Mutating a minibinder against a Streptomyces DUF1266 protein

The starting design was a 64-residue minibinder with four helices, modelled against a DUF1266 domain-containing protein from Streptomyces. Every structure and outcome described here was computed, and none came from a measurement.

Target sequence: MFYPLKRVNPTNCRVSLQQSCDITSPESLHSTLHWLSSEGHRRQMASAIGHPTVAWGFGRYITVTRLAFGAGFIGEAGTWQLLANAVAPVAQTYSSWQAFARGFVTARGSWMRNAGNEWSGSHEETVQVVHRLLDPTYSSSLWQQVPWEAIHHSGHMPA

Starting design: DDDDDFFIFIVDTFISLIAVVTGRSWEEVLEELIDNDKDPFLRRLLRNLLDFDVDDIFSKFLSF

In silico complex, binder last:
């Protein structure tokens, strides 16, 4: 059985969805997921942080979907299908795990510039950690065991 | 720390995509990454992900 998120507290999941996304029902959930996967969201991110990124939008889409499962808005099968819907747009946008990771790191760099470099921590350290996860000379080869081409032949039926 | 939270957001997204692609649970993918990673710093970060309250961390990145 596939469990998309370790359930911690359904009430906390509902509060987070309401406070962060104004999600209070299955209808508002599906509207938000549609927005997060849309070109309109991508254009809004480009305006807000100076860098459009598909990876960041789908990262948020995945997170919202998993919280919605934890909150009880959707069942396991519905959660699995919604998560699988992110696969094709990601695969169409990026040609490798490294390119997908660069989308996140670039979005973080834009956030730091917009915040005037007053963020705690180090952007360079974040870049190094992501590179270590994906570089076979520094880290385990789990990403090599799941080649990017496999994203089109997942064990779950993409839409 | 905002850097730690952003690390967790990226890694959680990667694990979720791998879980979807391979038909495995989120925890199975994370534990395999921990077991196969030879970098002590990455292993420590990945172990911390098992203990995080995911709903508190991700609210920072969900605001529109």
């Amino acid at each position: 059985m596939f469990y998309p998120l370790k359930r911690v507290n359904p009430t906390n999941c509902r509060v987070s969805l309401q406070q962060s996304c104004d999600i209070t029902s299955p209808e508002s959930l599906h509207s938000t997921l549609h927005w997060l996967s849309s070109e309109g969201h991508r254009r809004q991110m480009a305006s807000a942080i100076g860098h459009p990124t598909v990876a960041w939008g789908f990262g948020r889409y995945i997170t919202v979907t998993r919280l919605a499962f934890g909150a009880g808005f959707i069942g396991e099968a519905g959660t699995w299908q919604l998560l699988a819907n992110a696969v094709a747009p990601v695969a169409q946008t990026y040609s490798s795990w490294q390119a997908f990771a660069r989308g996140f790191v670039t979005a973080r760099g834009s956030w730091m510039r917009n915040a005037g470099n007053e963020w705690s921590g180090s952007h360079e350290e974040t870049v190094q950690v992501v590179h270590r996860l994906l570089d076979p000379t520094y880290s385990s080869s789990l990403w090599q065991q799941v080649p990017w081409e496999a994203i089109h032949h997942s064990g779950h039926m993409p839409a | 720390d905002d850097d730690d939270d952003f690390f967790i957001f990226i890694v959680d997204t990667f694990i979720s995509l791998i879980a979807v692609v391979t038909g495995r649970s989120w925890e199975e993918v994370l534990e395999e990454l921990i077991d196969n990673d030879k970098d002590p710093f990455l292993r420590r970060l990945l172990r911390n992900l098992l203990d995080f309250d995911v709903d508190d961390i991700f609210s920072k990145f969900l605001s529109f």

The binder's first helix lay along a largely hydrophobic surface, running from the target's Arg108 past Phe104, Phe100 and Trp97 to Trp80. Its fourth helix rested near the target's Cys21, Arg60 and Thr63. Binder Asp3, Asp12 and Asp39 formed salt bridges with target Arg108, Arg66 and Arg132, respectively. Each trial mutated the running best, initially this design, and was compared with it.

Trial 1 made the mutation F6I in the first helix, where binder Phe6 packed against target Arg108 and Thr126. The variant came out level in the prediction and was not kept. Isoleucine touched the same residues, suggesting that these contacts did not require a ring, although the salt bridge from binder Asp3 was lost.

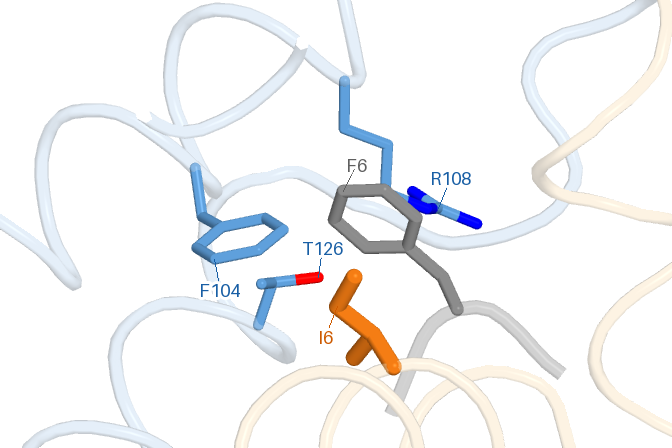
F6I near target Phe104, Arg108 and Thr126, with the old side chain gray, the new one orange and target residues blue. These views use one predicted model apiece and draw its polar contacts as dashes; the text follows the consensus of the predictions, so the two can differ.

Trial 2 combined F14N, E27Y and S63K. Binder Phe14 lay against target Phe100, Ala101, Leu134 and Trp143, Glu27 grazed target Tyr3, and Ser63 hydrogen-bonded through its backbone to target Arg60. The prediction hardly moved, and the starting design stayed. Asn14 sat against target Trp97, Phe100 and Trp143, Tyr27 made only glancing contact, and Lys63 kept the backbone bond. A polar residue among aromatics would usually be costly, and the contacts did not explain why it was tolerated.

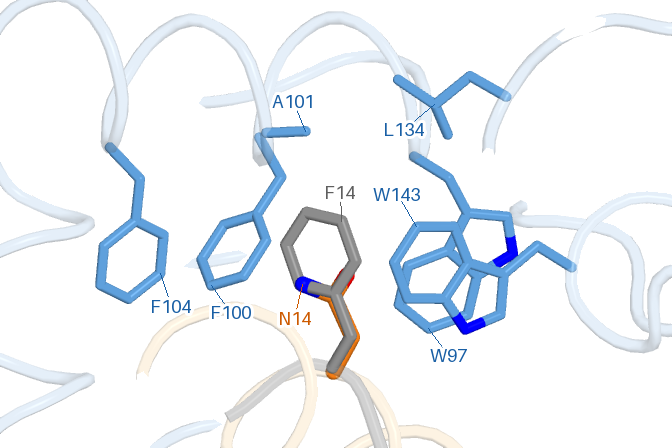
F14N with target Trp97, Phe100, Ala101, Leu134 and Trp143.

In trial 3, D2P replaced an aspartate at the start of the first helix that had no lasting contact with the target. The variant came out neither ahead nor behind and was set aside. Proline made no stable contact either, and a helix generally accepts it most easily in its first turn.

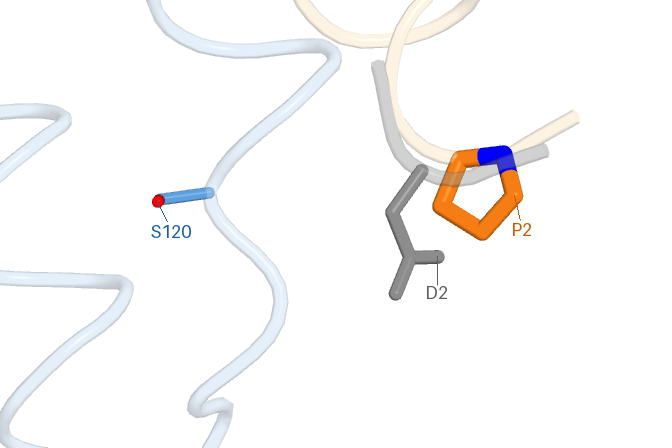
D2P beside target Ser120.

Trial 4 tested V54A in the fourth helix, where binder Val54 touched target Leu5. The result was a predicted tie, so valine remained. Alanine gave up the contact, which suggested that it had contributed little.

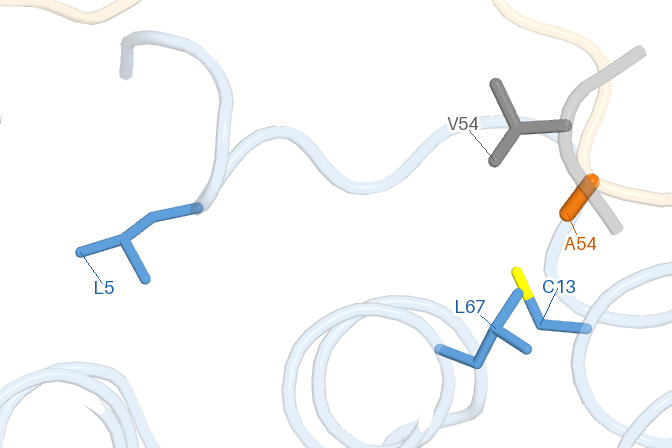
V54A with target Leu5, Cys13 and Leu67.

Trial 5 introduced V21I near the end of the first helix. Binder Val21 packed against target Ala150 and Ile151 and shared a backbone hydrogen bond with Gly155. This variant came out ahead in the prediction and became the running best. Ile21 no longer showed that bond, but it kept the packing and also reached target Trp97, while binder Leu17 gained contacts with target Val87 and Trp148. The extra carbon probably filled the hydrophobic space more completely.

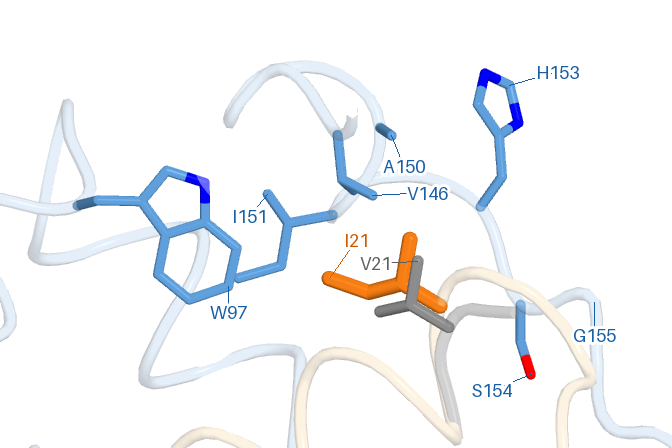
V21I among target Trp97, Val146, Ala150, Ile151 and Gly155.

Trial 6 paired T13Y with L17S in the first helix. Binder Thr13 sat against target Phe58, Gly59 and Phe104, while Leu17 nestled among target residues including Val87, Trp97, Phe100 and Ile151. The pair came out behind in the prediction and was dropped. The variant could not be placed on the target with confidence. Tyrosine may have been too bulky for a spot facing a glycine, or serine too small and polar for the leucine's pocket, but the two effects could not be separated.

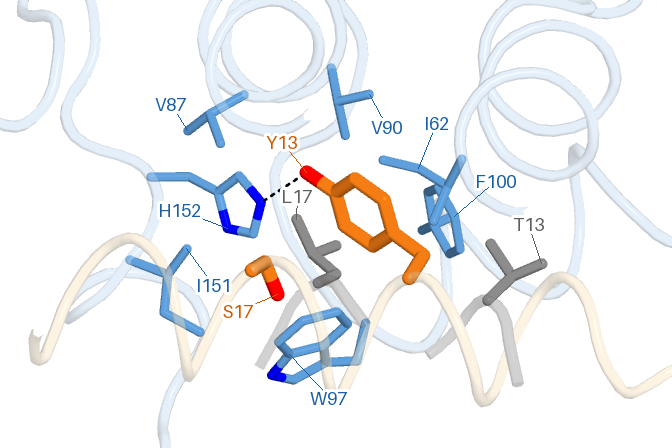
T13Y and L17S with target Ile62, Val87, Trp97, Phe100 and Ile151.

Trial 7 brought together L42F, F58H and S63A. Binder Leu42 touched target Leu133, Phe58 rested on target Thr63 and Arg66, and Ser63 brushed target Ser20, Arg60 and Trp111. No real difference emerged in the prediction, and the V21I design stood. Phe42 met target Arg132 and Leu133, His58 made only faint contact, and Ala63 formed a backbone bond to target Arg60. Either these sites were permissive or small gains and losses cancelled.

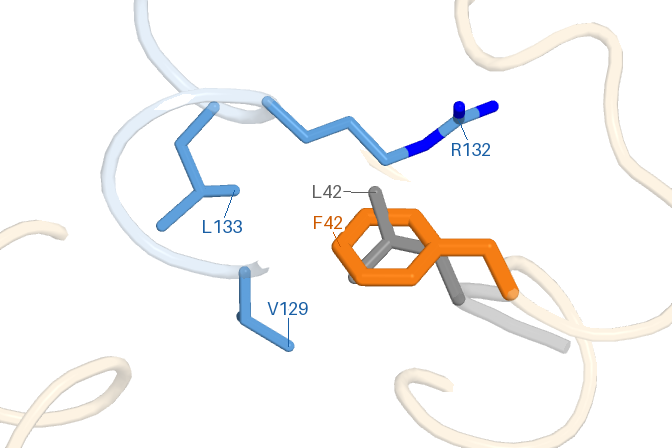
L42F against target Val129, Arg132 and Leu133.

Trial 8 tried D2N, at an aspartate that in the running best leaned on target Trp119. The variant came out even and was not adopted. Asparagine held no lasting contact. As with proline earlier, this suggested that the tip of the binder mattered little.

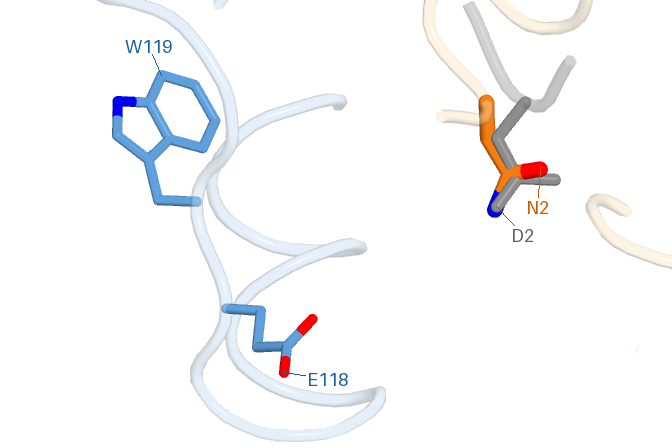
D2N near target Glu118 and Trp119.

The mutations in trial 9 were F7L, F14V and E27D. Binder Phe7 touched target Val129, Phe14 lay among target Trp97, Phe100, Ala101, Leu134 and Trp143, and Glu27 skimmed the target's amino terminus. The prediction put the variant alongside the running best, which stayed. Leu7 packed against target Thr126 and Val129, Val14 retained the aromatic neighbors, and Asp27 remained peripheral. Smaller hydrophobic side chains apparently sufficed in this combination.

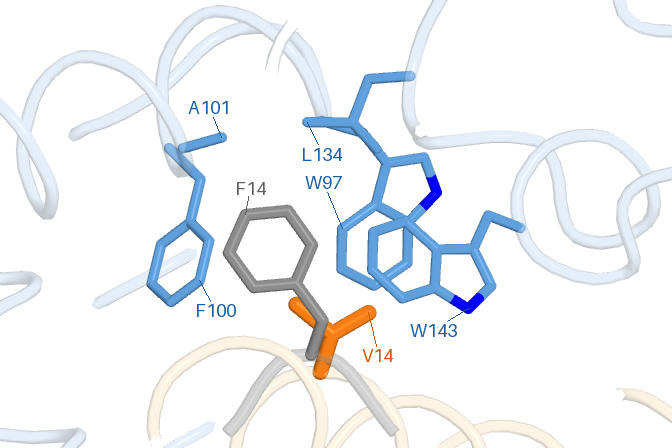
F14V with target Trp97, Phe100, Ala101, Leu134 and Trp143.

Trial 10 made D39E in a binder loop, where Asp39 formed a salt bridge with target Arg132. The predicted standing was essentially unchanged, and aspartate was retained. Glutamate formed the same bridge, so the loop seemed able to accommodate either length of acidic side chain.

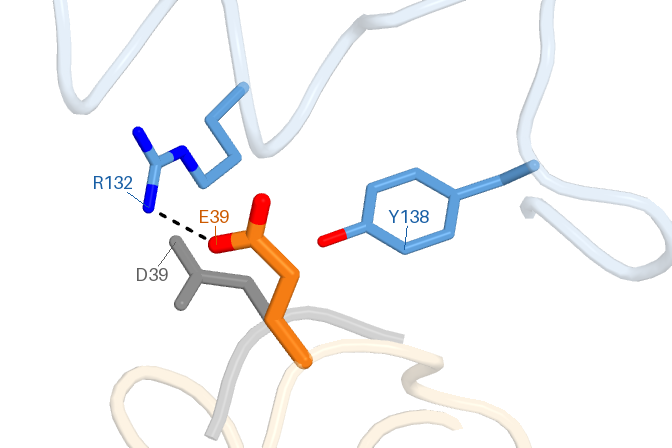
D39E beside target Arg132 and Tyr138.

Trial 11 applied D12F to the first helix, where binder Asp12 both packed against target Arg66 and formed a salt bridge with it. In the prediction the variant came out ahead, and it took over as the running best. Phe12 still lay against the arginine and also reached target Leu5 and Ile62. An exposed salt bridge often yields little because water competes for both charges. The ring probably gained more by covering nonpolar surface, including the arginine's carbon chain.

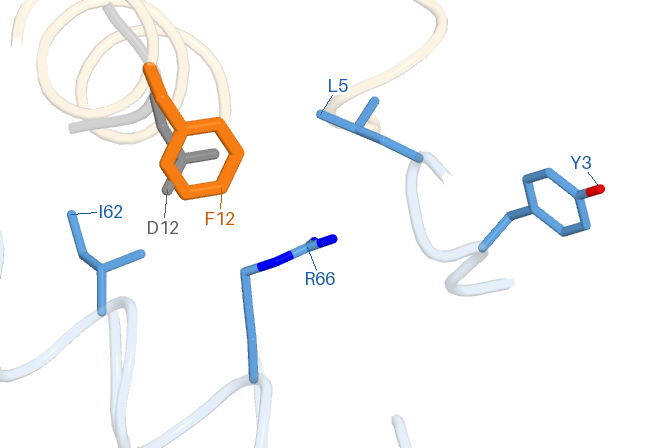
D12F with target Tyr3, Leu5, Ile62 and Arg66.

In trial 12, F52M altered a binder loop residue that only brushed target Lys6. It came out level and was not carried forward. Methionine found no stable partner on the target, consistent with a position at the fringe of the interface.

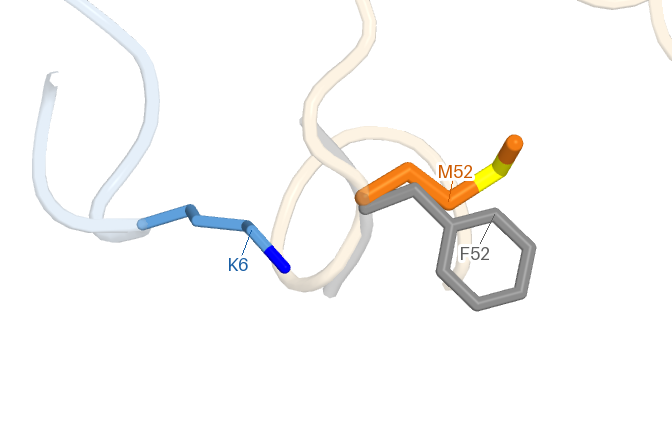
F52M near target Lys6.

Trial 13 tested I10L in the first helix, where binder Ile10 packed against target Phe104. The two designs tied in the prediction, leaving the running best in place. Leucine additionally touched target Val130, but rearranging a side chain of the same size apparently added little.

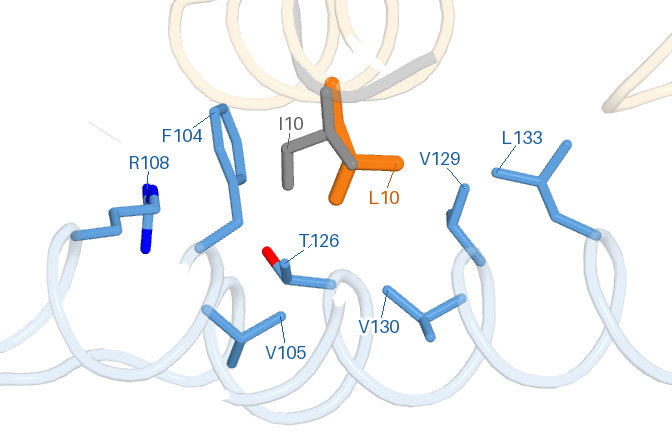
I10L among target Phe104, Val105, Thr126, Val130 and Leu133.

Trial 14 combined I10F and F58L. Binder Ile10 lay on target Phe104, and binder Phe58 on target Thr63. Together they came out ahead in the prediction, and both entered the running best. Phe10 spread across target Ala101, Phe104, Val130 and Leu133, and binder Phe6 gained target Phe104 and Val105. Leu58 only grazed target Thr63 and Arg66. The ring may have filled space that isoleucine and leucine left open, but neither mutation was tested alone, so the gain belonged to the pair.

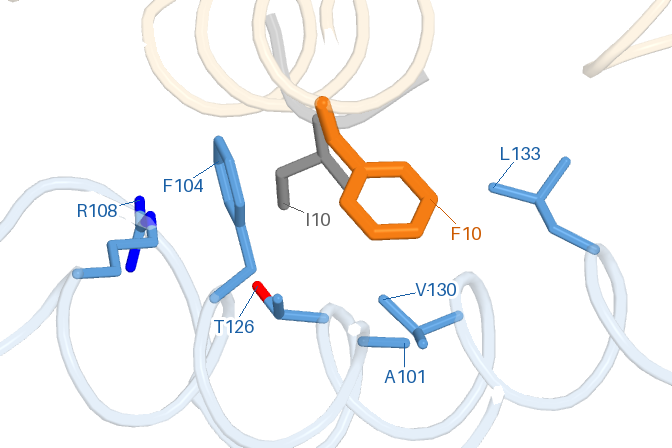
I10F among target Ala101, Phe104, Thr126, Val130 and Leu133.

Trial 15 made W26F in the second helix, where binder Trp26 rested on target Pro4. The prediction showed no clear shift, and the variant was set aside. The smaller ring touched target Phe2 instead, apparently trading one edge contact for a comparable one.

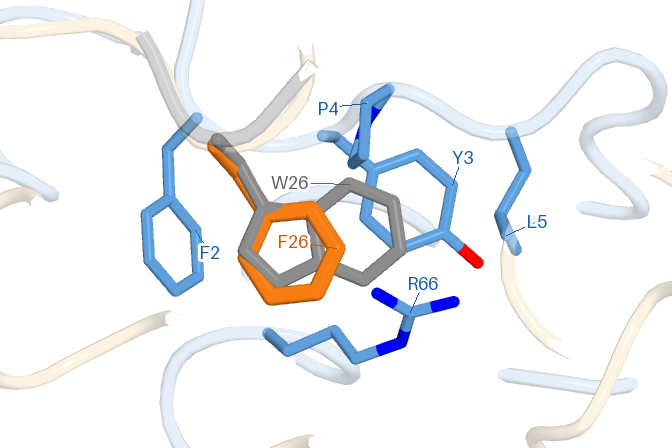
W26F with target Phe2, Tyr3, Pro4 and Leu5.

Trial 16 joined S16T, W26F and D56P. Binder Ser16 lightly touched target Ile62, Trp26 lay on target Pro4, and Asp56 in the fourth helix skimmed target Asn12 and Ser16. The combination came out ahead in the prediction and became the running best. Thr16 packed against target Ile62 and Leu83, Phe26 stayed on Pro4, and Pro56 had no lasting target contact. Because W26F alone had made no difference, the gain probably involved one or both of the other mutations. Threonine's added methyl group could have improved packing, while proline could have acted on the binder's own shape.

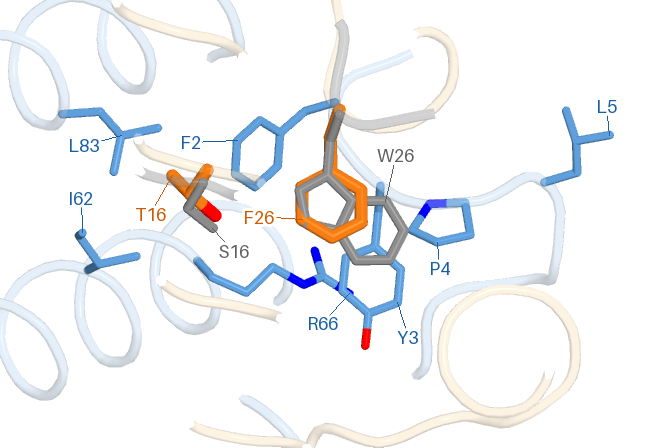
W26F and S16T with target Phe2, Pro4, Ile62, Arg66 and Leu83.

Trial 17 introduced F52H at the binder loop residue that grazed target Lys6. The variant came out about even and was not kept. Like methionine, histidine made no stable contact, again suggesting that this position did little for the interface.

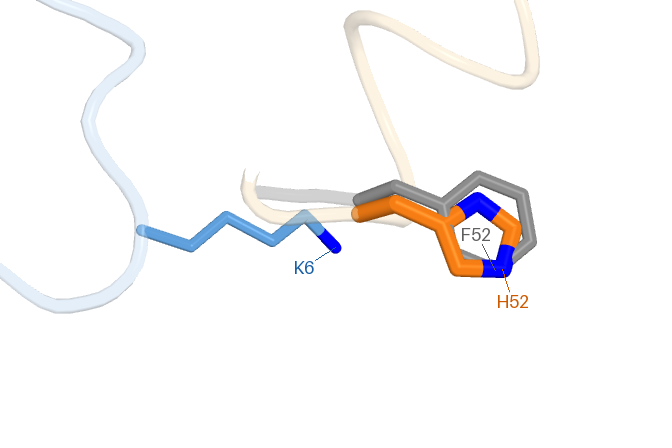
F52H near target Lys6.

Trial 18 paired F14V with L42I. Binder Phe14 touched target Trp97 and Trp143, and Leu42 in the third helix touched target Leu133. Neither design came out ahead in the prediction, so the running best stayed. Val14 lay against target Trp97 and Leu142, and Ile42 kept Leu133. Binder Phe10 picked up target Phe100 and Leu133, perhaps compensating for the smaller residue a turn away.

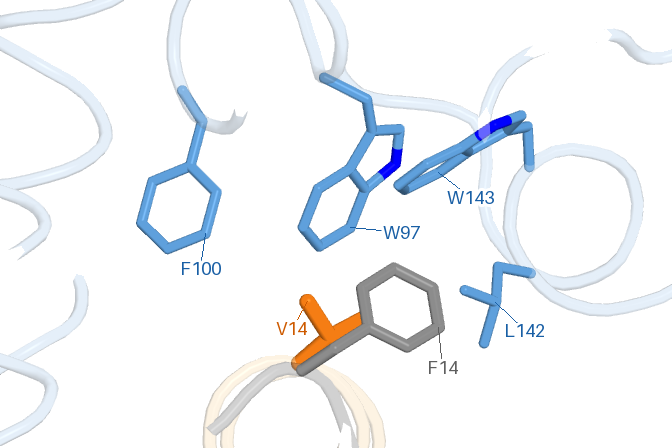
F14V with target Trp97, Phe100, Leu142 and Trp143.

Trial 19 combined D3H, A19F and L62D. Binder Asp3 formed the salt bridge with target Arg108, and Ala19 sat against target Trp80. Binder Leu62 packed among target Cys21, Arg60, Thr63 and Val64, with a backbone bond to Arg60. The variant came out far behind in the prediction and was discarded. No reliable placement emerged, so the cause remained uncertain. Aspartate would have put a charge into a partly hydrophobic pocket, phenylalanine might have crowded the tryptophan, and histidine would have removed the arginine's acidic partner.

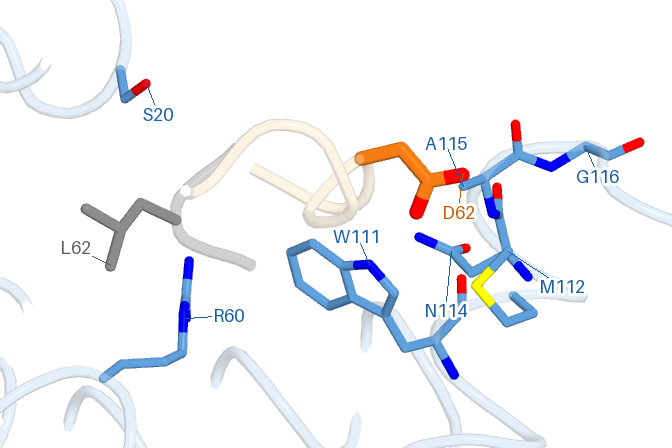
L62D, with the variant laid onto the earlier design's pose, near target Ser20, Arg60, Trp111 and Met112.

The overall best was the design from trial 16, carrying I10F, D12F, S16T, V21I, W26F, D56P and F58L. It came out far ahead of the starting design in the prediction, with a confidently modelled interface.

Final design: DDDDDFFIFFVFTFITLIAVITGRSFEEVLEELIDNDKDPFLRRLLRNLLDFDVDPILSKFLSF

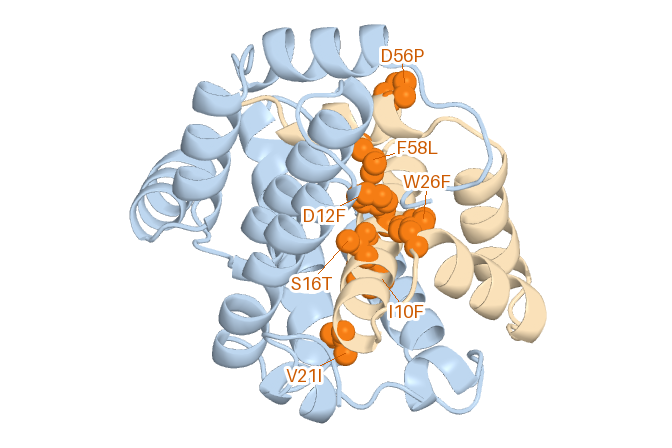
The whole final complex, with the target pale blue, the binder pale orange and the side chains that differ from the start as orange spheres.

Against this target, the predictions favor a first helix with a closely fitted hydrophobic face. Binder Phe6, Phe9 and Phe10 gathered around target Phe104, while Leu17, Ile18 and Ile21 met target Trp97 and Val20 lay against target Trp80. The clearest single preferences were isoleucine over valine at binder position 21, and phenylalanine over aspartate at 12, facing target Ile62 and Arg66. Phenylalanine at 10 and threonine at 16 also appeared to fit well, though each was favored only as part of a combination.

Elsewhere, binder Leu62 anchored the fourth helix near target Cys21 and Val64, and acidic residues at binder positions 3 and 39 met target Arg108 and Arg132. Binder position 42 accepted several hydrophobic side chains, 14 tolerated smaller ones within combinations, and the changes tried at 2, 27, 52, 54 and 63 offered little. The predictions favor keeping binder positions 13 and 19 small and positions 17 and 62 hydrophobic. Bulk at the former and polar or charged groups at the latter are the changes to avoid, with the caution that each was seen only alongside other mutations.